Engineer: The target is the NTR domain-containing protein from Dreissena polymorpha: MNIANVLLALSAGFFWYGEACRCGIVEERDRYCRAEWAMIGNVVSSTVVGNERIYTVIVRLSLKGNTGYAPVQVYTPTEGSVCGVTLDVNKNYLLAGSYLEKRLHLGLCSIAREMTRKEVYIYSPPYC

The starting nanobody, numbered sequentially along its chain, is: EVQLVESGGGLVQPGGSLRLSCAASGRPVSDLFPGWFRQAPGQEREFVALIFVVQGYIDYSDSAKGRFTISRDNAKNTVYLQMNSLKPEDTGVYFCAARDPDGRESPYWGQGTQVTVSS

Computed backbone of the complex, before any changes:
């Protein structure tokens, strides 16, 4: 009695921990439509403060929300935290995320996809 | 609403120059993000040059950099592409484009003007 029940419980617990940063929303359109803000931006620098990585982003195109066109700061947990997003400096990205404490935040189910210069110009966001 | 009409294409010898014009109507070009694209037969339309964001950020494809110059004349509501040192591989249909700063709108496209570089 209950080695099988113990193994099932351990497997379920282990499975949950192993998938903590996996977004169940697979399609980019669905992630985009869930997001509170979206932009195409060029990442010009990053810095770490505590457990947060802060990217400075030059906005190429504001897609969703009122991000404006002045440079913005985009926040994500550091690599040592669960579900952070890593971006390369001097690259263009489609970025879409949520607000956390009035900040632009990238985390679970965010979009962070590198874009070519052609894509930056011709991209059309999906309808939601 | 916005209409873009290209002109200035034609036949030119290698090493020659052409200036393409794109007359805009419906909205001031100063309120838009203009660009130039080109398409050779059987190929996808490719980026050539664009003016992006409020501060006039200008970007060129690797093949255009150093040879082509995008500019605009707001008084004439016109965008230009000055093409110097032309090569046979620059042959194609050149399209003017303009993008609304509201990124939800699709780009506006002109009908294109043919550029042929051959001896």
């Amino acid at each position: 009695m209950n080695i099988a029940n113990v193994l099932l419980a351990l497997s379920a617990g282990f499975f949950w921990y192993g998938e903590a940063c996996r977004c169940g929303i697979v399609e980019e359109r669905d992630r985009y439509c869930r997001a509170e803000w979206a932009m195409i931006g060029n990442v010009v620098s990053s810095t770490v403060v505590g457990n947060e990585r802060i990217y400075t982003v030059i906005v190429r195109l504001s897609l969703k929300g009122n991000t404006g066109y002045a440079p913005v700061q985009v926040y994500t947990p550091t690599e040592g935290s669960v579900c952070g997003v890593t971006l390369d400096v001097n690259k263009n990205y489609l970025l879409a995320g949520s607000y956390l404490e009035k900040r632009l935040h990238l985390g679970l189910c965010s979009i962070a996809r590198e874009m070519t210069r052609k894509e930056v110009y011709i991209y059309s966001p999906p309808y939601c | 609403e916005v209409q873009l009409v290209e002109s200035g294409g034609g036949l030119v010898q290698p090493g020659g120059s052409l200036r393409l014009s794109c007359a805009a109507s419906g909205r001031p070009v100063s309120d838009l993000f203009p660009g130039w694209f080109r398409q050779a037969p059987g190929q996808e339309r490719e980026f050539v040059a664009l003016i992006f964001v409020v501060q006039g950020y200008i970007d060129y494809s690797d093949s255009a950099k150093g040879r082509f110059t995008i500019s605009r004349d707001n008084a004439k509501n016109t965008v230009y592409l000055q093409m110097n040192s032309l090569k046979p591989e620059d042959t194609g249909v050149y399209f003017c484009a303009a993008r609304d700063p509201d990124g939800r709108e699709s780009p506006y496209w002109g009908q294109g003007t043919q550029v042929t570089v051959s001896s």

Analyst: Every structure and binding effect here is a computed prediction rather than a measurement.

Engineer: The first mutant changes binder arginine 104 to serine in CDR3, where the arginine only grazes the target's Leu63 and Pro125. What happens?

Analyst: The edit is predicted to boost binding, so this mutant becomes the template. Ser104 grazes the same residues plus the target's Ser62. Those light contacts don't explain the gain, though shedding a long, charged side chain that does little may help.

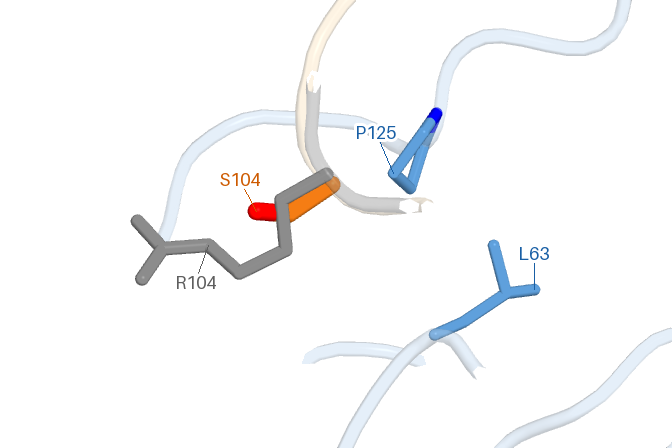
Arginine 104 to serine beside Leu63 and Pro125, with the old side chain gray, the new one orange and target residues blue. In every panel, a dashed line is a polar contact in that particular model; only those that persist from model to model count as bonds in the text.

Engineer: What about proline 34 to isoleucine, glycine 103 to valine and proline 107 to tryptophan? Pro34 in CDR1 brushes the target's Tyr121. In CDR3, Gly103 shares a backbone hydrogen bond with the target's Ser62, and Pro107 rests on its Ile122.

Analyst: Together they are predicted to diminish binding sharply, and no reliable pose emerges. Glycine and proline both shape loops, so three bulkier replacements may distort the binding surface, but none can be singled out.

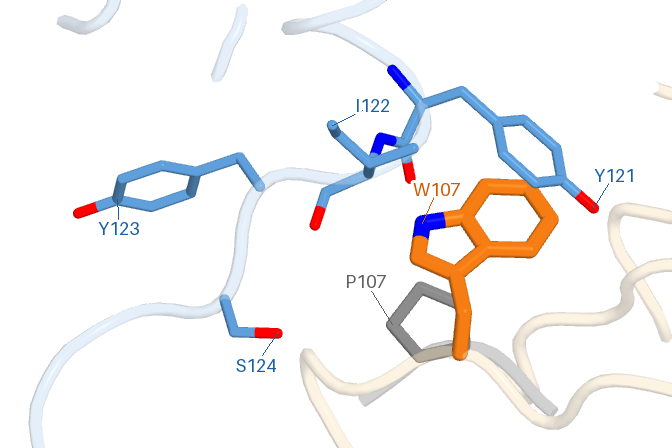
Proline 107 to tryptophan, overlaid on the template's pose, near target Tyr121, Ile122, Tyr123 and Ser124.

Engineer: Take phenylalanine 33 to glutamine, aspartate 59 to glutamate and aspartate 100 to glutamate. Phe33 lies against the target's Leu61 and Tyr69 and bonds to Tyr121 through its backbone. Asp59 in CDR2 forms a salt bridge with target Arg117, while Asp100 skims target Leu61.

Analyst: This combination is predicted to diminish binding greatly, with no trustworthy placement. Both acids keep their charge, but their extra length could misplace it. Losing the aromatic ring could also contribute.

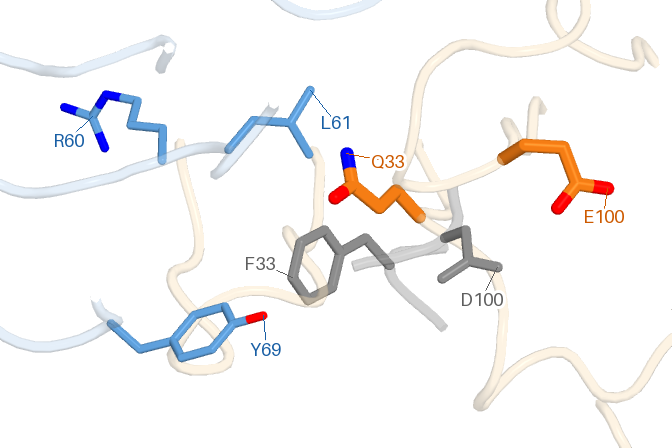
Phenylalanine 33 to glutamine and aspartate 100 to glutamate, with target Arg60, Leu61 and Tyr69.

Engineer: And phenylalanine 33 to asparagine alone, at that same spot against the target's Leu61 and Tyr69?

Analyst: It is predicted to diminish binding. Asn33 retains the backbone bond to target Tyr121 but loses the ring's packing. Binder Gln55 gains contact with target Arg60, while Phe37, Arg99 and Gly103 each lose a contact. A small polar side chain probably leaves this hydrophobic patch poorly covered.

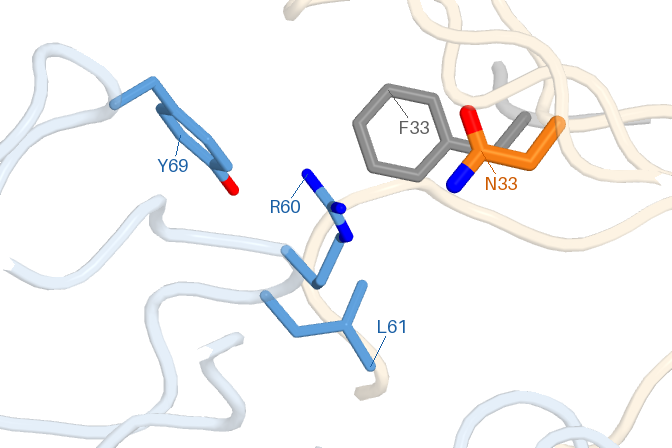
Phenylalanine 33 to asparagine beside target Arg60, Leu61 and Tyr69.

Engineer: Suppose phenylalanine 33 to asparagine comes with glutamine 55 to threonine and proline 101 to asparagine. Gln55 in CDR2 hydrogen-bonds to the backbone of target Val59, and Pro101's backbone bonds to target Tyr69.

Analyst: The trio is predicted to boost binding and becomes the template. Asn33 and Asn101 preserve their backbone bonds, although Arg99 and Gly103 each lose one. Thr55 now leans on the target's Tyr69, and binder Phe52 reaches its Leu61 and Tyr121. They may cover what Phe33 vacates, which would explain why asparagine fares differently in this company.

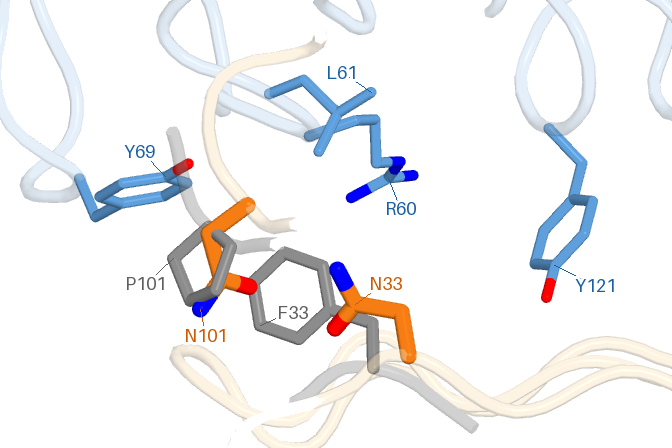
Phenylalanine 33 to asparagine and proline 101 to asparagine, with target Arg60, Leu61, Tyr69 and Tyr121.

Engineer: Within CDR3, consider arginine 99 to aspartate, glycine 103 to histidine and serine 106 to glutamate. Arg99 lies against the target's Leu61 and Tyr121 and bonds to the backbone of its Tyr121 and Tyr123. Gly103 skims target Leu63, Ser124 and Pro125, and Ser106 hydrogen-bonds to that Ser124.

Analyst: These are predicted to diminish binding severely, leaving the pose unresolved. Aspartate lacks arginine's reach and cannot donate its hydrogen bonds, a plausible cause, although the other edits may share responsibility.

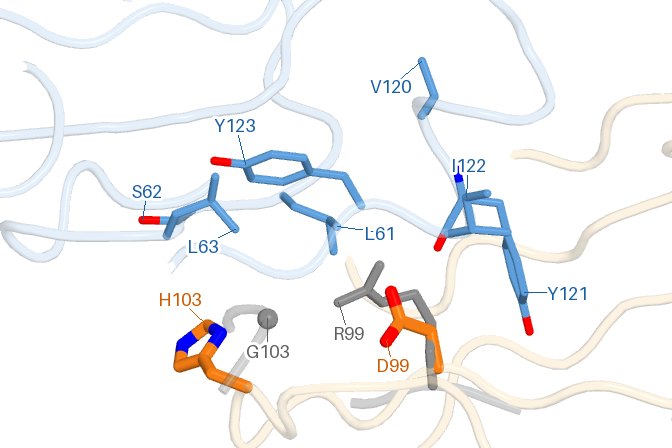
Arginine 99 to aspartate and glycine 103 to histidine, overlaid on the template's pose, near target Leu61 to Leu63 and Val120 to Tyr123.

Engineer: How does serine 106 to glycine fare alone, given that serine's bond to target Ser124?

Analyst: The edit is predicted to diminish binding. Gly106 still bonds to Ser124, using its backbone, but the binder's Phe37, Phe47 and Phe52 lose packing against the target's Ile122, Lys118 and Tyr121, respectively. A more flexible loop may seat the binder less snugly in this template.

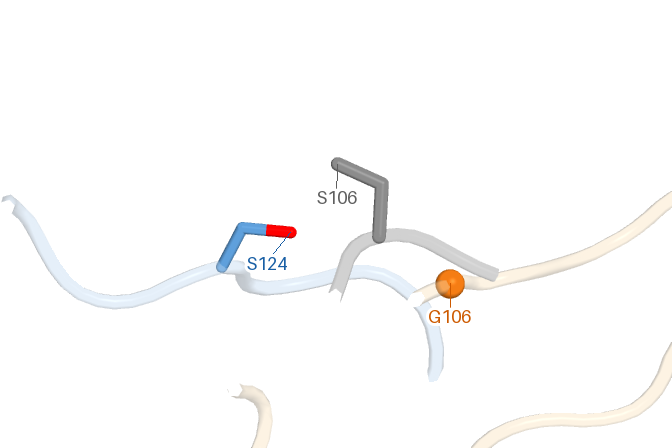
Serine 106 to glycine beside target Ser124.

Engineer: Now take asparagine 33 to phenylalanine, serine 104 to arginine and serine 106 to alanine. Asn33 has its backbone bond to target Tyr121, Ser104 brushes target Tyr127, and Ser106 bonds to target Ser124.

Analyst: The set is predicted to diminish binding substantially. Phe33 packs against the target's Leu61 and Tyr121, but Arg104 finds no stable partner and Ala106 loses the hydrogen bond. Binder Pro107 gains a contact, while Gly35, Phe37 and Phe47 each lose one. Restoring the ring apparently cannot offset the wider loosening.

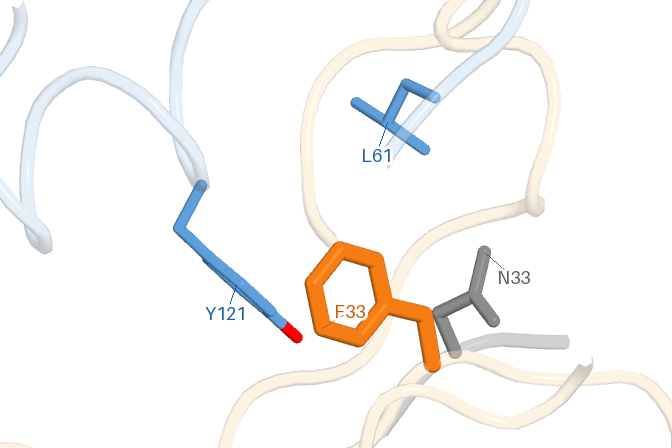
Asparagine 33 to phenylalanine beside target Leu61 and Tyr121.

Engineer: What of asparagine 33 to isoleucine, arginine 99 to isoleucine and proline 107 to arginine? Asn33 and Arg99 both engage the target's Tyr121, and Pro107 sits on its Ile122.

Analyst: They are predicted to diminish binding heavily, and the binder has no dependable position. Isoleucine cannot make Arg99's side-chain hydrogen bonds, and Arg107 would bring charge to a hydrophobic contact. Either could matter, as could Ile33.

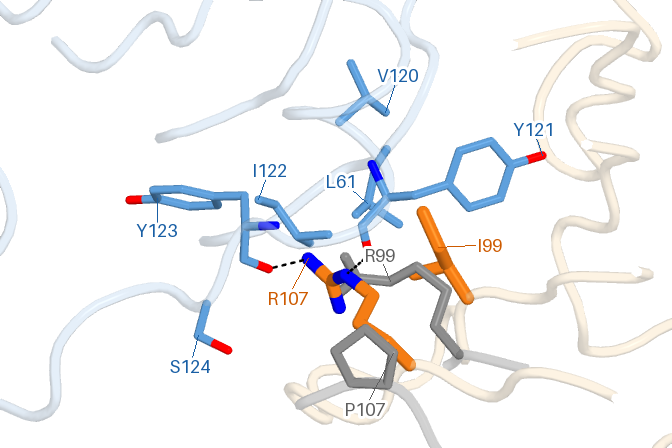
Proline 107 to arginine and arginine 99 to isoleucine, with target Leu61 and Val120 to Ser124.

Engineer: And proline 107 to valine alone, at the contact with target Ile122?

Analyst: That is predicted to leave binding essentially unchanged, so the template stays. Val107 only brushes the target's Tyr121 and Ile122. Binder Thr55 picks up target Arg60 and Arg99 regains a backbone bond, while Asn101 and Ser106 lose their hydrogen bonds. The gains and losses seem to cancel.

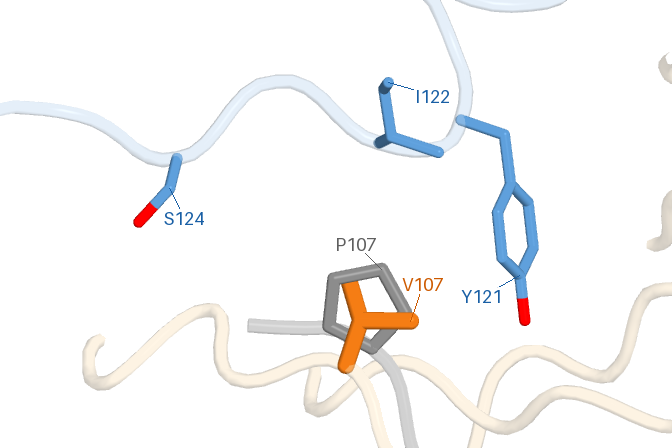
Proline 107 to valine near target Tyr121, Ile122 and Ser124.

Engineer: Combine valine 53 to proline, serine 106 to glycine and proline 107 to valine. Val53 in CDR2 has no lasting target contact, while Ser106 and Pro107 meet the target's Ser124 and Ile122.

Analyst: This mutant is predicted to boost binding and takes over as the template. Val107 packs against the target's Tyr121 and Ile122, and binder Thr55 engages its Val59 and Arg60. Pro53 stays clear of the target, Gly106 merely grazes target Ser124, and Asn101 loses its bond. Glycine may let the valine settle while proline stiffens CDR2, but the gain belongs to the combination, since neither CDR3 edit helps alone.

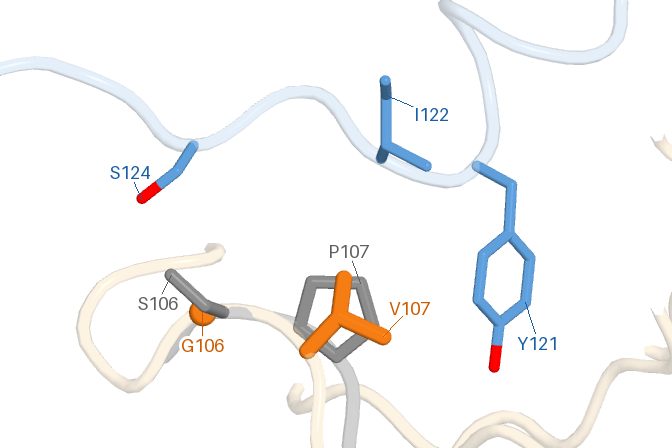
Proline 107 to valine and serine 106 to glycine, with target Tyr121, Ile122 and Ser124.

Engineer: Consider phenylalanine 52 to asparagine, alanine 98 to tryptophan and arginine 99 to valine. Phe52 in CDR2 touches the target's Arg60, Leu61, Val120 and Tyr121. Ala98's backbone and Arg99 both bond to that tyrosine.

Analyst: The edits are predicted to diminish binding drastically, without a credible pose. Two well-connected side chains shrink while a small one becomes bulky, which probably disrupts the fit around target Tyr121.

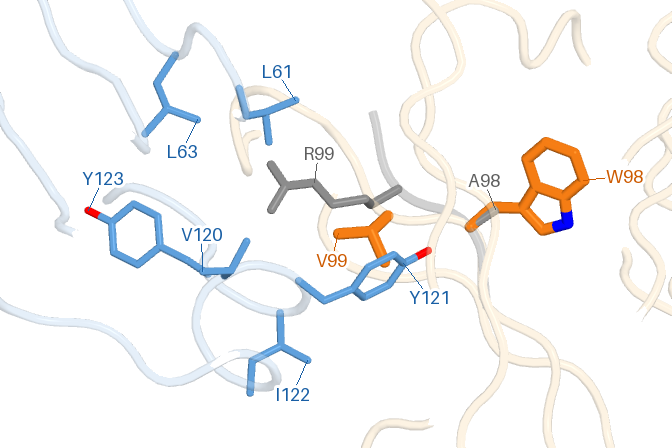
Arginine 99 to valine and alanine 98 to tryptophan, overlaid on the template's pose, near target Leu61, Leu63 and Val120 to Tyr123.

Engineer: What does aspartate 59 to asparagine do, where the aspartate pairs with target Arg117?

Analyst: This single edit is predicted to diminish binding sharply, and the pose becomes uncertain. Asparagine is nearly the same size but neutral, so the salt bridge appears crucial. Binder Lys65 also sits near that arginine, and the acid may offset their repulsion.

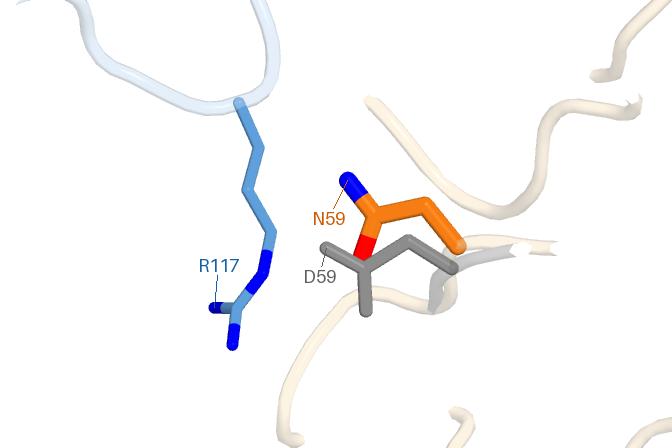
Aspartate 59 to asparagine, overlaid on the template's pose, beside target Arg117.

Engineer: How about valine 54 to isoleucine, aspartate 59 to methionine and arginine 99 to tyrosine? Val54 rests on the target's Tyr69, Asp59 pairs with its Arg117, and Arg99 grips around its Tyr121.

Analyst: They are predicted to diminish binding greatly. The binder adopts a different pose, with Ile54 skimming target Tyr75, Met59 against target Ile58 and Pro71, and Tyr99 on target Ala70 and Pro71, bonding to the proline's backbone. These contacts seem a poor substitute for the original polar anchors.

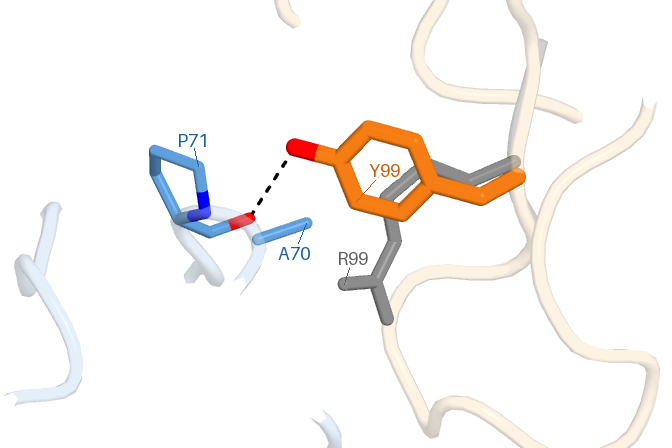
Arginine 99 to tyrosine, with the old binder overlaid on the new pose, beside target Ala70 and Pro71.

Engineer: Take phenylalanine 52 to leucine alone, where the ring spans the target's Arg60, Leu61, Val120 and Tyr121.

Analyst: It is predicted to diminish binding severely, with no convincing placement. Leucine is hydrophobic too, so the position probably needs the ring's broad, flat surface to bridge the target's strand and helix.

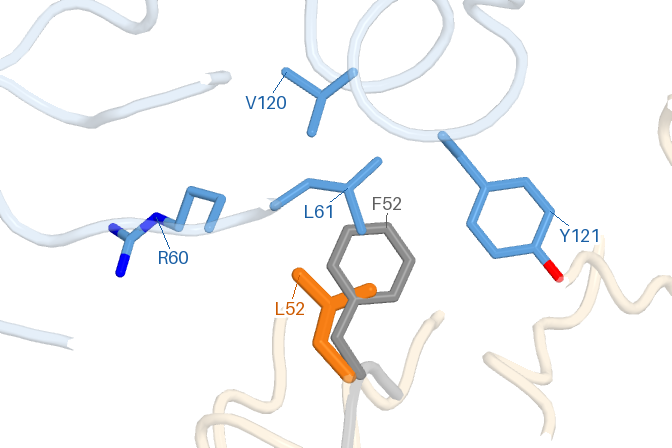
Phenylalanine 52 to leucine among target Arg60, Leu61, Val120 and Tyr121.

Engineer: What about proline 34 to threonine, tyrosine 57 to phenylalanine and asparagine 101 to tyrosine? Pro34 grazes target Tyr121, Tyr57 in CDR2 lies against target Arg60, and Asn101 skims target Leu61, Ser62 and Leu63.

Analyst: Jointly they are predicted to diminish binding by a wide margin, yielding no reliable pose. The old contacts don't reveal why. Phe57 keeps a ring, so the missing hydroxyl, a looser CDR1 or crowding by Tyr101 all remain possible.

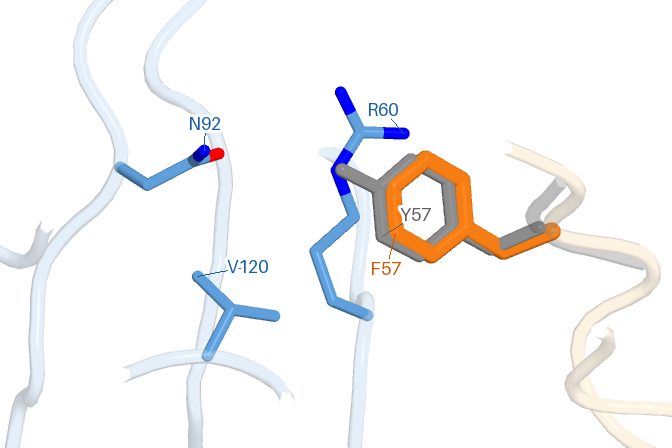
Tyrosine 57 to phenylalanine near target Arg60, Asn92 and Val120.

Engineer: Then there is tyrosine 57 to valine, alanine 97 to proline and glycine 103 to serine. Tyr57 meets target Arg60, Ala97 packs against target Tyr121 and bonds to it through its backbone, and Gly103's backbone bonds to target Ser124.

Analyst: This mutant is predicted to diminish binding heavily, and its placement is unresolved. Valine removes a ring from beside the arginine, proline lacks a backbone hydrogen to donate, and serine restricts the loop. Their effects cannot be separated.

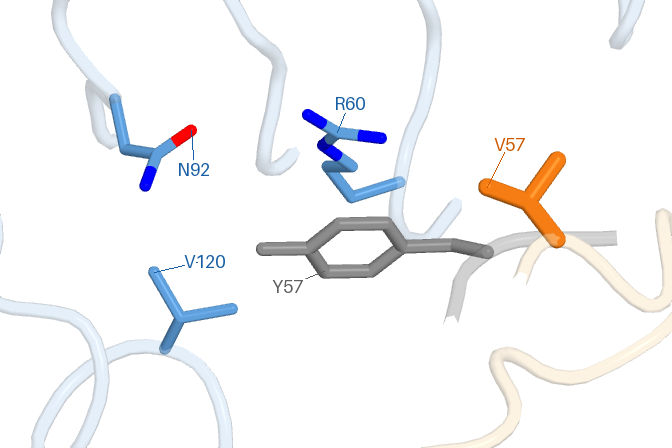
Tyrosine 57 to valine near target Arg60, Asn92 and Val120.

Engineer: Which design comes out best overall?

Analyst: The template carrying Asn33, Pro53, Thr55, Asn101, Ser104, Gly106 and Val107 is predicted to bind far better than the start, with a confidently modelled interface: EVQLVESGGGLVQPGGSLRLSCAASGRPVSDLNPGWFRQAPGQEREFVALIFPVTGYIDYSDSAKGRFTISRDNAKNTVYLQMNSLKPEDTGVYFCAARDNDGSEGVYWGQGTQVTVSS

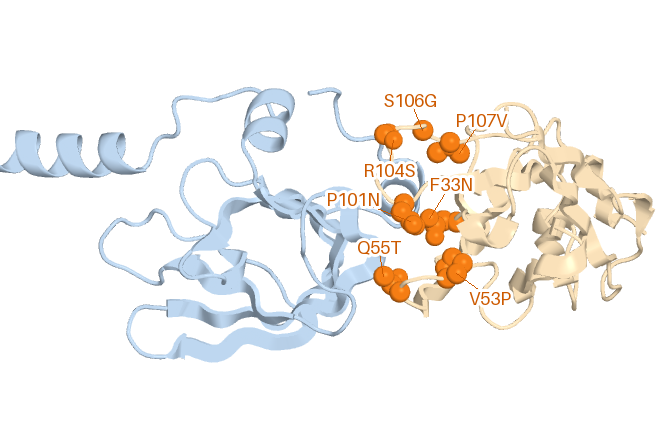
The final complex, with the target pale blue, the binder pale orange and side chains that differ from the start as orange spheres.

Engineer: What does this target want from a binder?

Analyst: The predictions favor enclosing the target's helix from Arg117 to Ile122, especially Tyr121. The binder's Phe37, Phe47, Leu50 and Val107 supply hydrophobic packing, while its backbone at 33, 35, 97 and 98 bonds to that tyrosine.

Single edits argue most clearly for an aromatic ring at binder position 52 and an aspartate at 59, which joins Asp62 in pairing with target Arg117. Arg99 also looks worth keeping for its packing and hydrogen bonds, though it is only ever replaced alongside other residues. The binder's Val54, Thr55 and Tyr57 cover the target's Val59, Arg60 and Tyr69, and serine is favored over arginine at binder position 104.

The predictions disfavor neutralizing binder Asp59 or shrinking Phe52 and, less certainly, replacing Pro34 or Gly103. Asn33 and Gly106 are each favored only with accompanying edits, so they are best judged in combination.